# A nanobody against ribonuclease 3

The target was the RNase III domain of ribonuclease 3 from Lactococcus lactis subsp. lactis.

Target sequence: QKKLKNDYGLVFNDEDLLKTAFTHSSFTNEERLPKIANNERLEFLGDVALSLVISDYLYRTYPEKLEGELSKMRSSIVRTESLANFSRSCGFGEFLRLGHGEEKMGGRDRETTLENLFEAFLGALFIDQG

Starting nanobody, numbered sequentially rather than by an antibody scheme: QWQLVESGGGLVQAGGSLRLSCTASGFTRPIYAMGWYRQTAGNEREWVALISYAGDAKYADSVKGRFTISRDNAKNTVYLQMNSLKPEDTAVYYCTAEVLIFSTFSLRQYWGQGTPVTVSS

Backbone model:
Amino acid sequence: QKKLKNDYGLVFNDEDLLKTAFTHSSFTNEERLPKIANNERLEFLGDVALSLVISDYLYRTYPEKLEGELSKMRSSIVRTESLANFSRSCGFGEFLRLGHGEEKMGGRDRETTLENLFEAFLGALFIDQG
Amino acid sequence: QWQLVESGGGLVQAGGSLRLSCTASGFTRPIYAMGWYRQTAGNEREWVALISYAGDAKYADSVKGRFTISRDNAKNTVYLQMNSLKPEDTAVYYCTAEVLIFSTFSLRQYWGQGTPVTVSS
């Protein structure tokens, strides 16, 4: 996964954090790993971090827009469909660790899975890059 | 290596229509949104419209109801259909792309070269 990150000029200081971001709960369940080792906590953080980055951008770029309009714009940008497609365009799905049952059920291509993956990646990026 | 290429500008009479297009290429990072700004002589650039990757559109009040923004994600292209044009719409129209930069964890706005639109009375 370091080569993929090199396409974007990223070097993670904590490679285990990156591995955690790409670990779905189905994988930790099948491997009997602690639930804290899946990407859900990073997703939680990444959701807020992404919202902050987008809010900061909108605030600076559209100084004439009222809060209600800015909130609607942010919601449009962070829509599940958009984030899932961003994961696809970055090739993130192929590096996601899934349990075998989840894989057979098509989890690697599911929009919510890919959305959560993107947010988890951003959460890891936020922690690692500060 | 990245490019934003506008087309479709020109001269049109008041009440007429034009359709602008802008194609994005060479971007290796997600484009969160694309949009249009315009600039009249002697004034600052003015926001016109924005469309998200999912297709949700927003418009400046001055163009609402007359302009329609749309996008074709397969072609990475955004369109601005401008109807009921007024002389006040005369400007250079700039395409924009809003991109997440991973290394700085920030959004950056990229600009095209602009396409002039003149609406005669």
């Amino acid at each position: 996964q370091k080569k993929l990150k090199n396409d974007y000029g990223l070097v993670f200081n904590d490679e285990d954090l990156l591995k955690t971001a790409f670990t779905h709960s189905s994988f930790t369940n099948e491997e009997r790993l602690p639930k804290i080792a899946n990407n859900e906590r990073l997703e939680f953080l990444g959701d807020v971090a992404l919202s902050l980055v987008i809010s900061d951008y909108l605030y600076r770029t559209y100084p004439e827009k009222l809060e209600g309009e800015l909130s609607k714009m942010r919601s449009s940008i962070v829509r599940t469909e958009s984030l899932a497609n961003f994961s696809r365009s970055c090739g993130f799905g192929e590096f996601l660790r899934l349990g075998h049952g989840e894989e057979k059920m098509g989890g690697r291509d599911r929009e919510t899975t890919l959305e959560n993956l993107f947010e988890a990646f951003l959460g890891a990026l936020f922690i690692d890059q500060g | 290596q990245w490019q934003l290429v506008e087309s479709g500008g020109g001269l049109v009479q008041a009440g007429g229509s034009l359709r602008l297009s802008c194609t994005a290429s060479g971007f290796t990072r997600p484009i969160y949104a694309m949009g249009w700004y315009r600039q009249t002589a002697g004034n600052e650039r003015e926001w016109v419209a924005l469309i998200s990757y999912a297709g949700d559109a927003k418009y400046a009040d001055s163009v609402k109801g007359r302009f329609t923004i749309s996008r074709d994600n397969a072609k990475n292209t955004v369109y601005l259909q401008m109807n009921s044009l007024k002389p006040e719409d005369t400007a250079v129209y700039y395409c924009t792309a809003e991109v997440l930069i991973f290394s700085t964890f920030s959004l950056r706005q990229y600009w095209g070269q602009g396409t002039p639109v003149t609406v005669s009375s």

All structures and binding outcomes here were predicted, not measured.

## CDR2 and CDR3 along the target's helices

In simulations of the complex, the D56S/E98T variant was predicted to bind less favorably than the starting design, our current lead. Binder D56 had hydrogen-bonded to target S76 and formed a salt bridge with R79, while binder E98 had hydrogen-bonded to target Y57 and Y62. The variant had no reliable pose, and neither edit could be blamed separately.

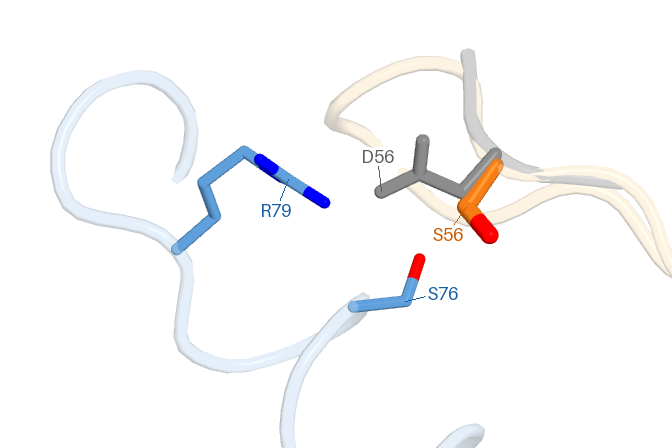
D56S overlaid on the earlier pose, with the old side chain gray, the new one orange, and target S76 and R79 blue. Dashes in these pictures mark polar contacts in a single prediction; the text goes by what most predictions agree on, which may be fewer bonds.

For D56L/E98W, the affinity prediction was a decline from the current lead. Greasier side chains may have suited these polar partners poorly, though the model was too uncertain to show new contacts.

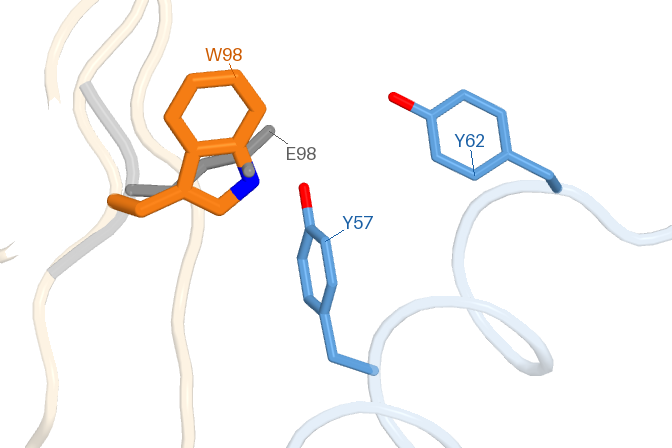
E98W beside target Y57 and Y62.

Binding-wise, L100V was predicted to be impaired. The leucine had rested against target L122. Valine, one carbon shorter, perhaps filled this hydrophobic patch less well, but no dependable structure emerged.

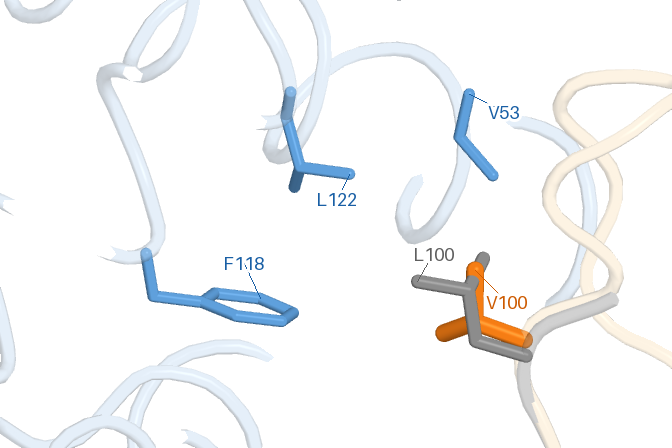
L100V near target V53, F118 and L122.

Variant D56G had lower computed affinity than the current lead. Its placement was uncertain, but glycine has no side chain to offer target S76 or R79, so this single edit suggested that the aspartate's interactions mattered.

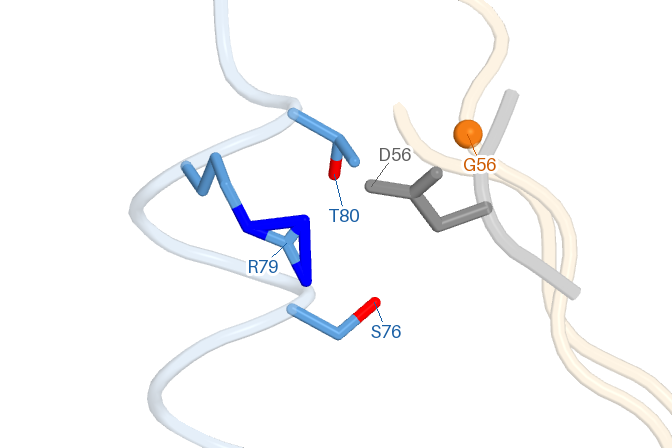
D56G with target S76, R79 and T80.

Predicted affinity after Y53T/F105V was reduced. Binder Y53 had covered target S82, N85 and F86, and binder F105 had nestled among target A49, V53, L122, L125 and F126. Removing both rings probably sacrificed packing, although the complex could not be modelled confidently.

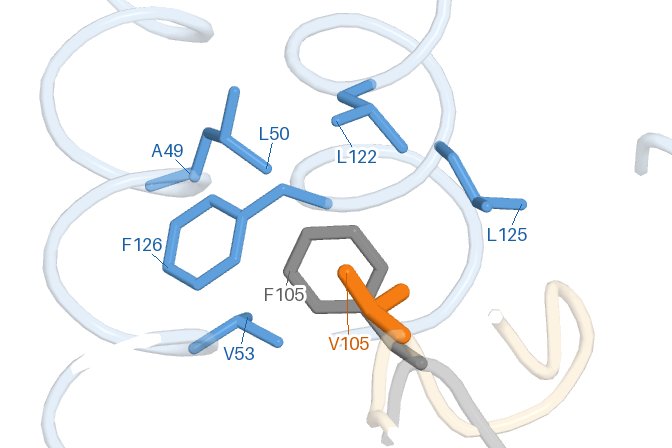
F105V among target A49, V53, L122, L125 and F126.

When simulated, T28D/L100I showed less favorable predicted binding than the current lead. Binder T28 had made a backbone hydrogen bond to target Y8, and binder L100 had touched target L122. Without a trustworthy pose, the added charge and altered branching could not be disentangled.

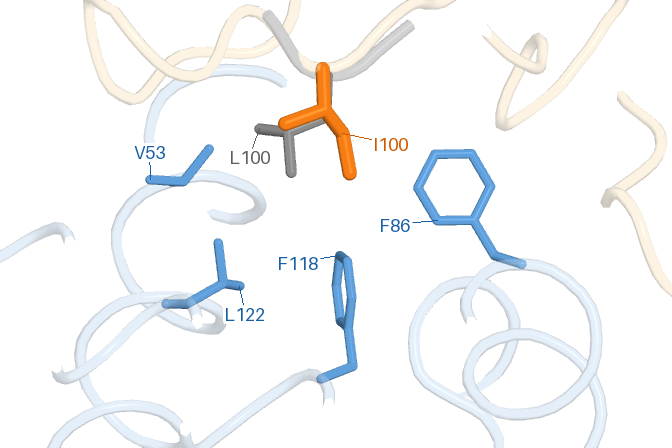
L100I near target V53, F86, F118 and L122.

The prediction for S52A/D56N was a drop in affinity. Both original residues had hydrogen-bonded to target S76. Losing the serine's hydroxyl, or the charge facing target R79, could have been responsible, but the new geometry remained unresolved.

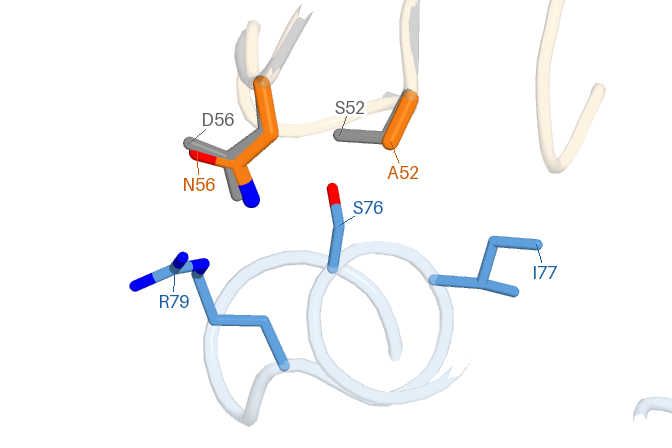
S52A/D56N overlaid on the earlier pose, with target S76, I77 and R79.

Modelled binding of L100Y/S106Y was impaired. Binder L100 had met target L122, whereas binder S106 had only grazed target V53. Two tyrosines may have crowded this region, though there was no firm pose to check.

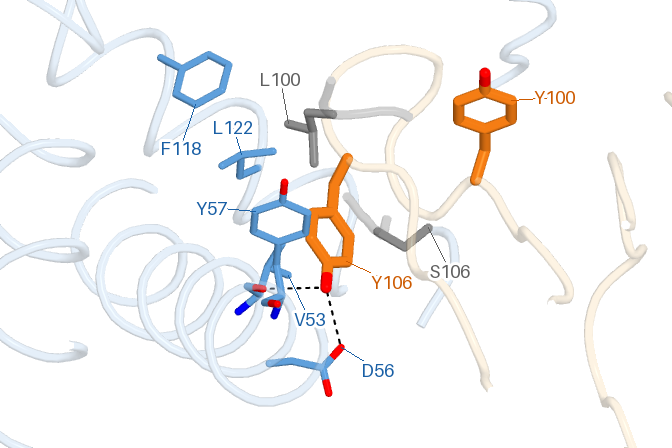
L100Y/S106Y with target V53, D56, Y57, F118 and L122.

Y53T alone had lower predicted affinity than the current lead. The model again failed to settle, but this edit was costly even without F105V, plausibly because threonine could not span target S82, N85 and F86.

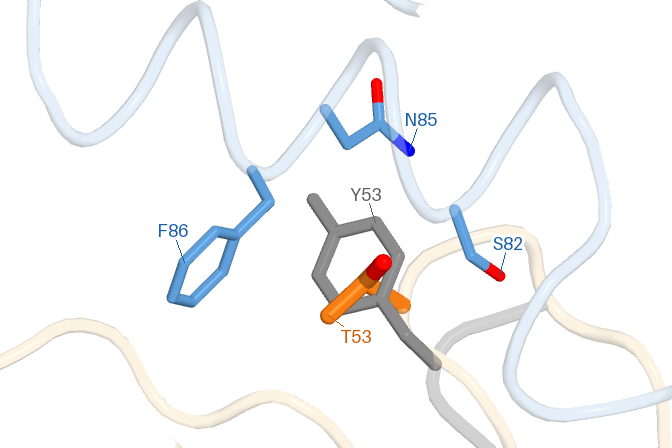
Y53T beside target S82, N85 and F86.

After K58F, computed affinity improved greatly. The lysine had contacted only target M73, while the phenylalanine lay across E69, K72, M73 and S76. A ring probably suited the methionine and the nonpolar stretches of its neighbors. Although binder Q109 lost its packing against target Y57, this variant became the current lead.

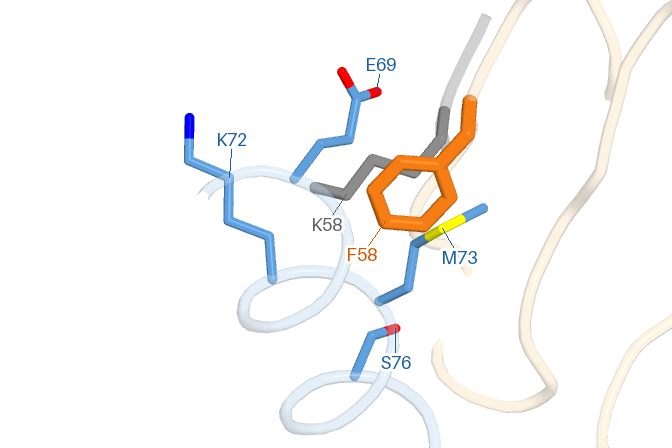
K58F with target E69, K72, M73 and S76.

## Around target Y8, Y57 and S76

In simulations, R29F/L107V was predicted to bind more favorably than the current lead. Binder F29 stayed against target Y8 but gave up arginine's hydrogen bond to its backbone. Binder V107 kept target Y57 and let go of I54. Elsewhere, binder L100 reached target F118, binder Q109 gained a hydrogen bond to target Y57, and binder Y32 left target L50. Either edit might have driven the gain, and both were carried forward.

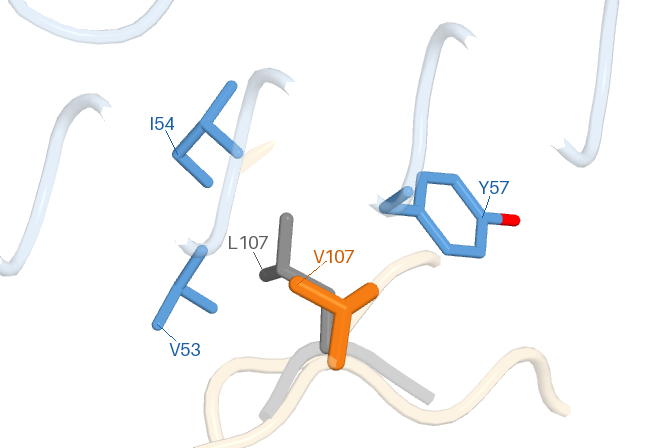
L107V near target V53, I54 and Y57.

For F58Y/E98P, the prediction was a decline in affinity. Binder Y58 retained target M73 but lost K72 and S76. The proline touched target Y57 without glutamate's hydrogen bond, and binder Y59 lost its backbone hydrogen bond to target K65. Either site could have accounted for the cost.

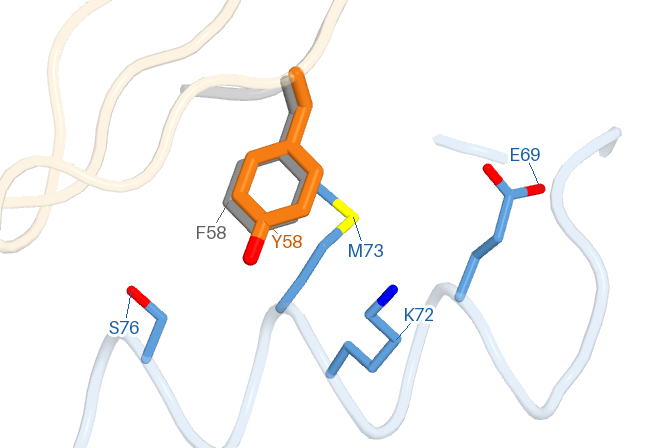
F58Y with target E69, K72, M73 and S76.

In terms of binding, S52H was predicted to be impaired. Histidine preserved the hydrogen bond to target S76 and added contacts with M73 and I77. However, binder P30, Y53 and L100 lost target F118, F86 and L122, respectively, suggesting that the larger residue nudged the nanobody off its hydrophobic footing.

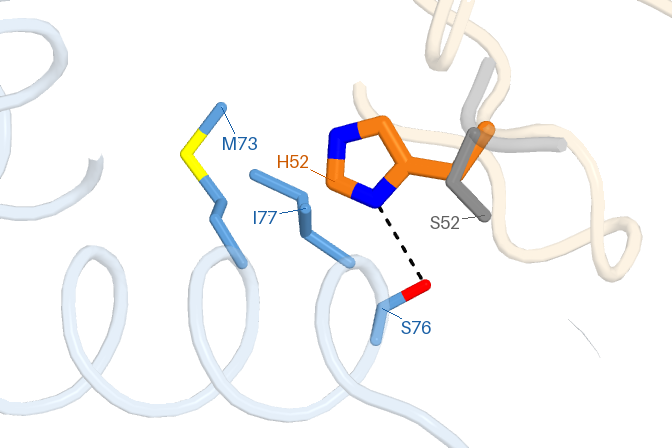
S52H beside target M73, S76 and I77.

Variant I31L/E98W had far lower computed affinity than the current lead. Binder residue 31 still only brushed target F86, and the tryptophan kept both packing and a hydrogen bond with target Y57. Binder L50, Y59 and L100 lost contacts with target Y62, K65 and F118, respectively, but that did not clearly explain so large a fall.

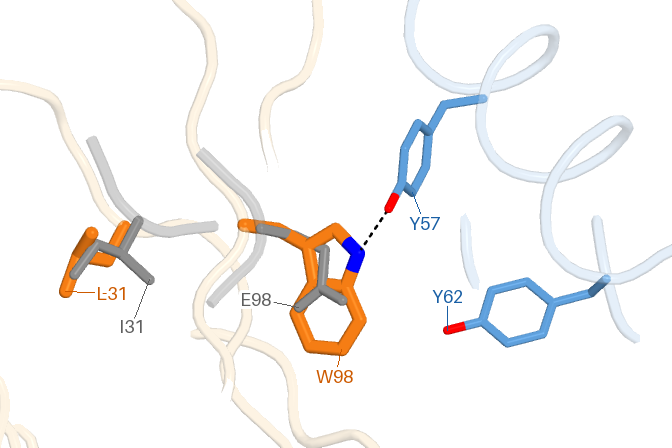
I31L/E98W with target Y57 and Y62.

Expected affinity after S52D/Y53D was sharply reduced. Binder D52 still hydrogen-bonded to target S76, while binder D53 bonded to target N85 and touched F86. Their packing against target S76, S82 and N85 disappeared, as did the contacts of binder P30 and L100 with target F118 and L122. Hydrogen bonds probably could not repay the lost packing and the cost of partly burying two charges.

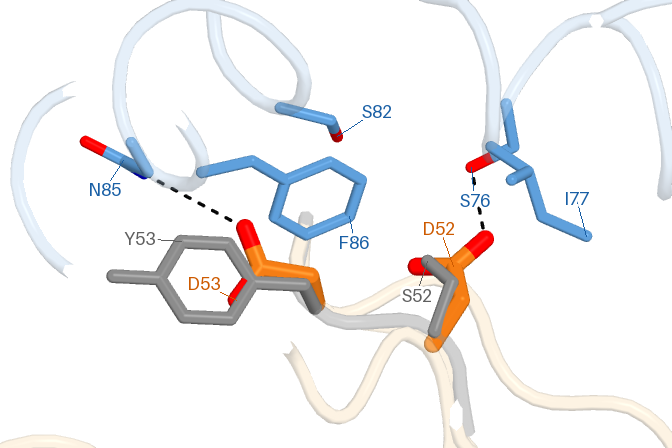
S52D/Y53D with target S76, I77, S82, N85 and F86.

## The hydrophobic patch and its borders

In the simulated complex, L100I was predicted to bind about as favorably as the current lead, which stayed in place. Isoleucine kept target F118 but lost L122, so a hydrophobic residue of equal size seemed tolerable. This cast suspicion on T28D in the earlier pair, although the background had since changed.

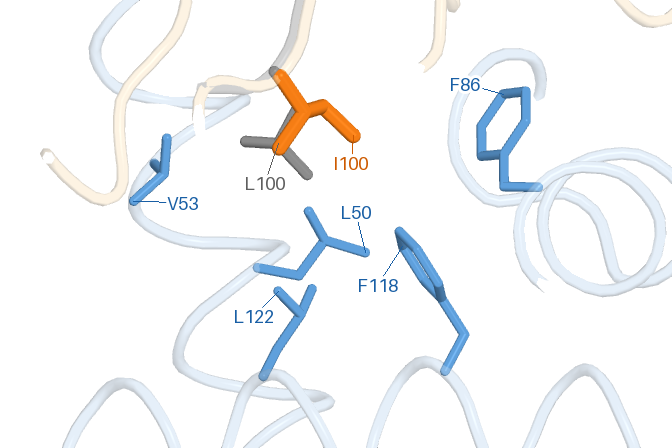
L100I among target L50, V53, F86, F118 and L122.

The affinity prediction for A54K/Q109Y was a steep decline. Alanine had sat against target R79. Lysine formed a salt bridge with target E81 but brought its positive charge close to that arginine. Binder Y109 touched target Y57 without glutamine's hydrogen bond, and binder P30 and Y53 lost hydrophobic contacts. Repulsion was a plausible contributor, though it was not isolated.

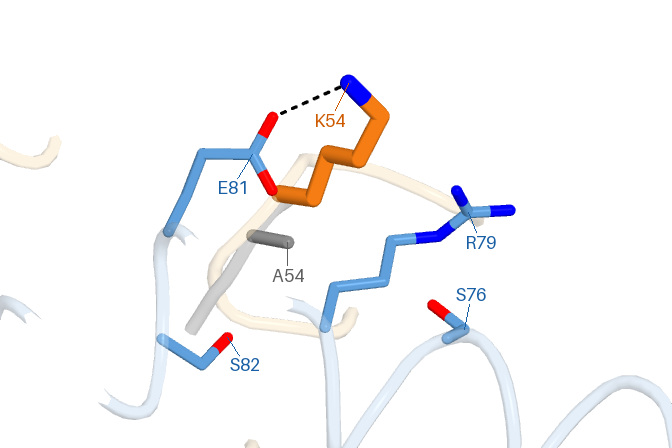
A54K near target S76, R79, E81 and S82.

Binding-wise, F29Y/Y32L was predicted to be improved. Binder Y29 kept a ring against target Y8 and restored the hydrogen bond to its backbone. The smaller binder L32 held target I77 and F86 but lost I54. In the framework, W47 gained target M73, while binder L50 lost target Y62. The hydrogen bond or an easier fit may have helped, and both edits were kept.

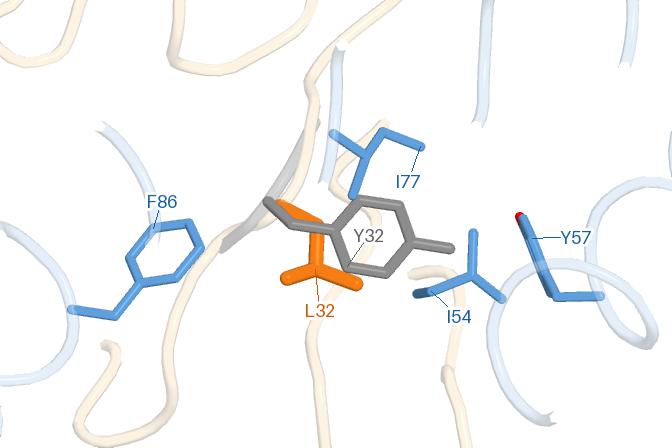
Y32L with target I54, Y57, I77 and F86.

## The interface as a whole

The best design carried R29Y/Y32L/K58F/L107V. Its interface was modelled confidently, and its predicted binding was far better than that of the start.

Final sequence: QWQLVESGGGLVQAGGSLRLSCTASGFTYPILAMGWYRQTAGNEREWVALISYAGDAFYADSVKGRFTISRDNAKNTVYLQMNSLKPEDTAVYYCTAEVLIFSTFSVRQYWGQGTPVTVSS

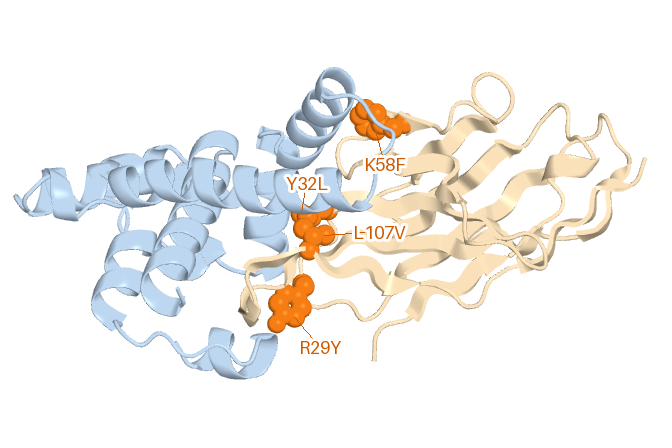
The final complex, with the target pale blue, the binder pale orange, and side chains that differ from the start as orange spheres.

So what did this target want? The predictions favored broad hydrophobic coverage. The clearest single preference was phenylalanine at binder position 58, across target K72, M73 and S76. Binder F102 and F105 covered the patch around target L122 and L125, beside leucine or isoleucine at binder position 100, while binder Y53 lay over target S82, N85 and F86. Binder Y29, L32 and V107 were also favored, though only as members of paired edits.

The predictions also favored keeping the polar anchors: a small serine at binder position 52 for target S76, aspartate at 56 for target S76 and R79, and, on evidence from paired edits alone, glutamate at 98 for target Y57.

They argued against histidine at binder position 52, threonine at 53, glycine at 56 and valine at 100. The steepest predicted losses came with pairs that included two acids at 52 and 53, lysine at 54 beside target R79, or tryptophan at 98. Extra local contacts were no guarantee of better predicted binding when hydrophobic packing slipped elsewhere.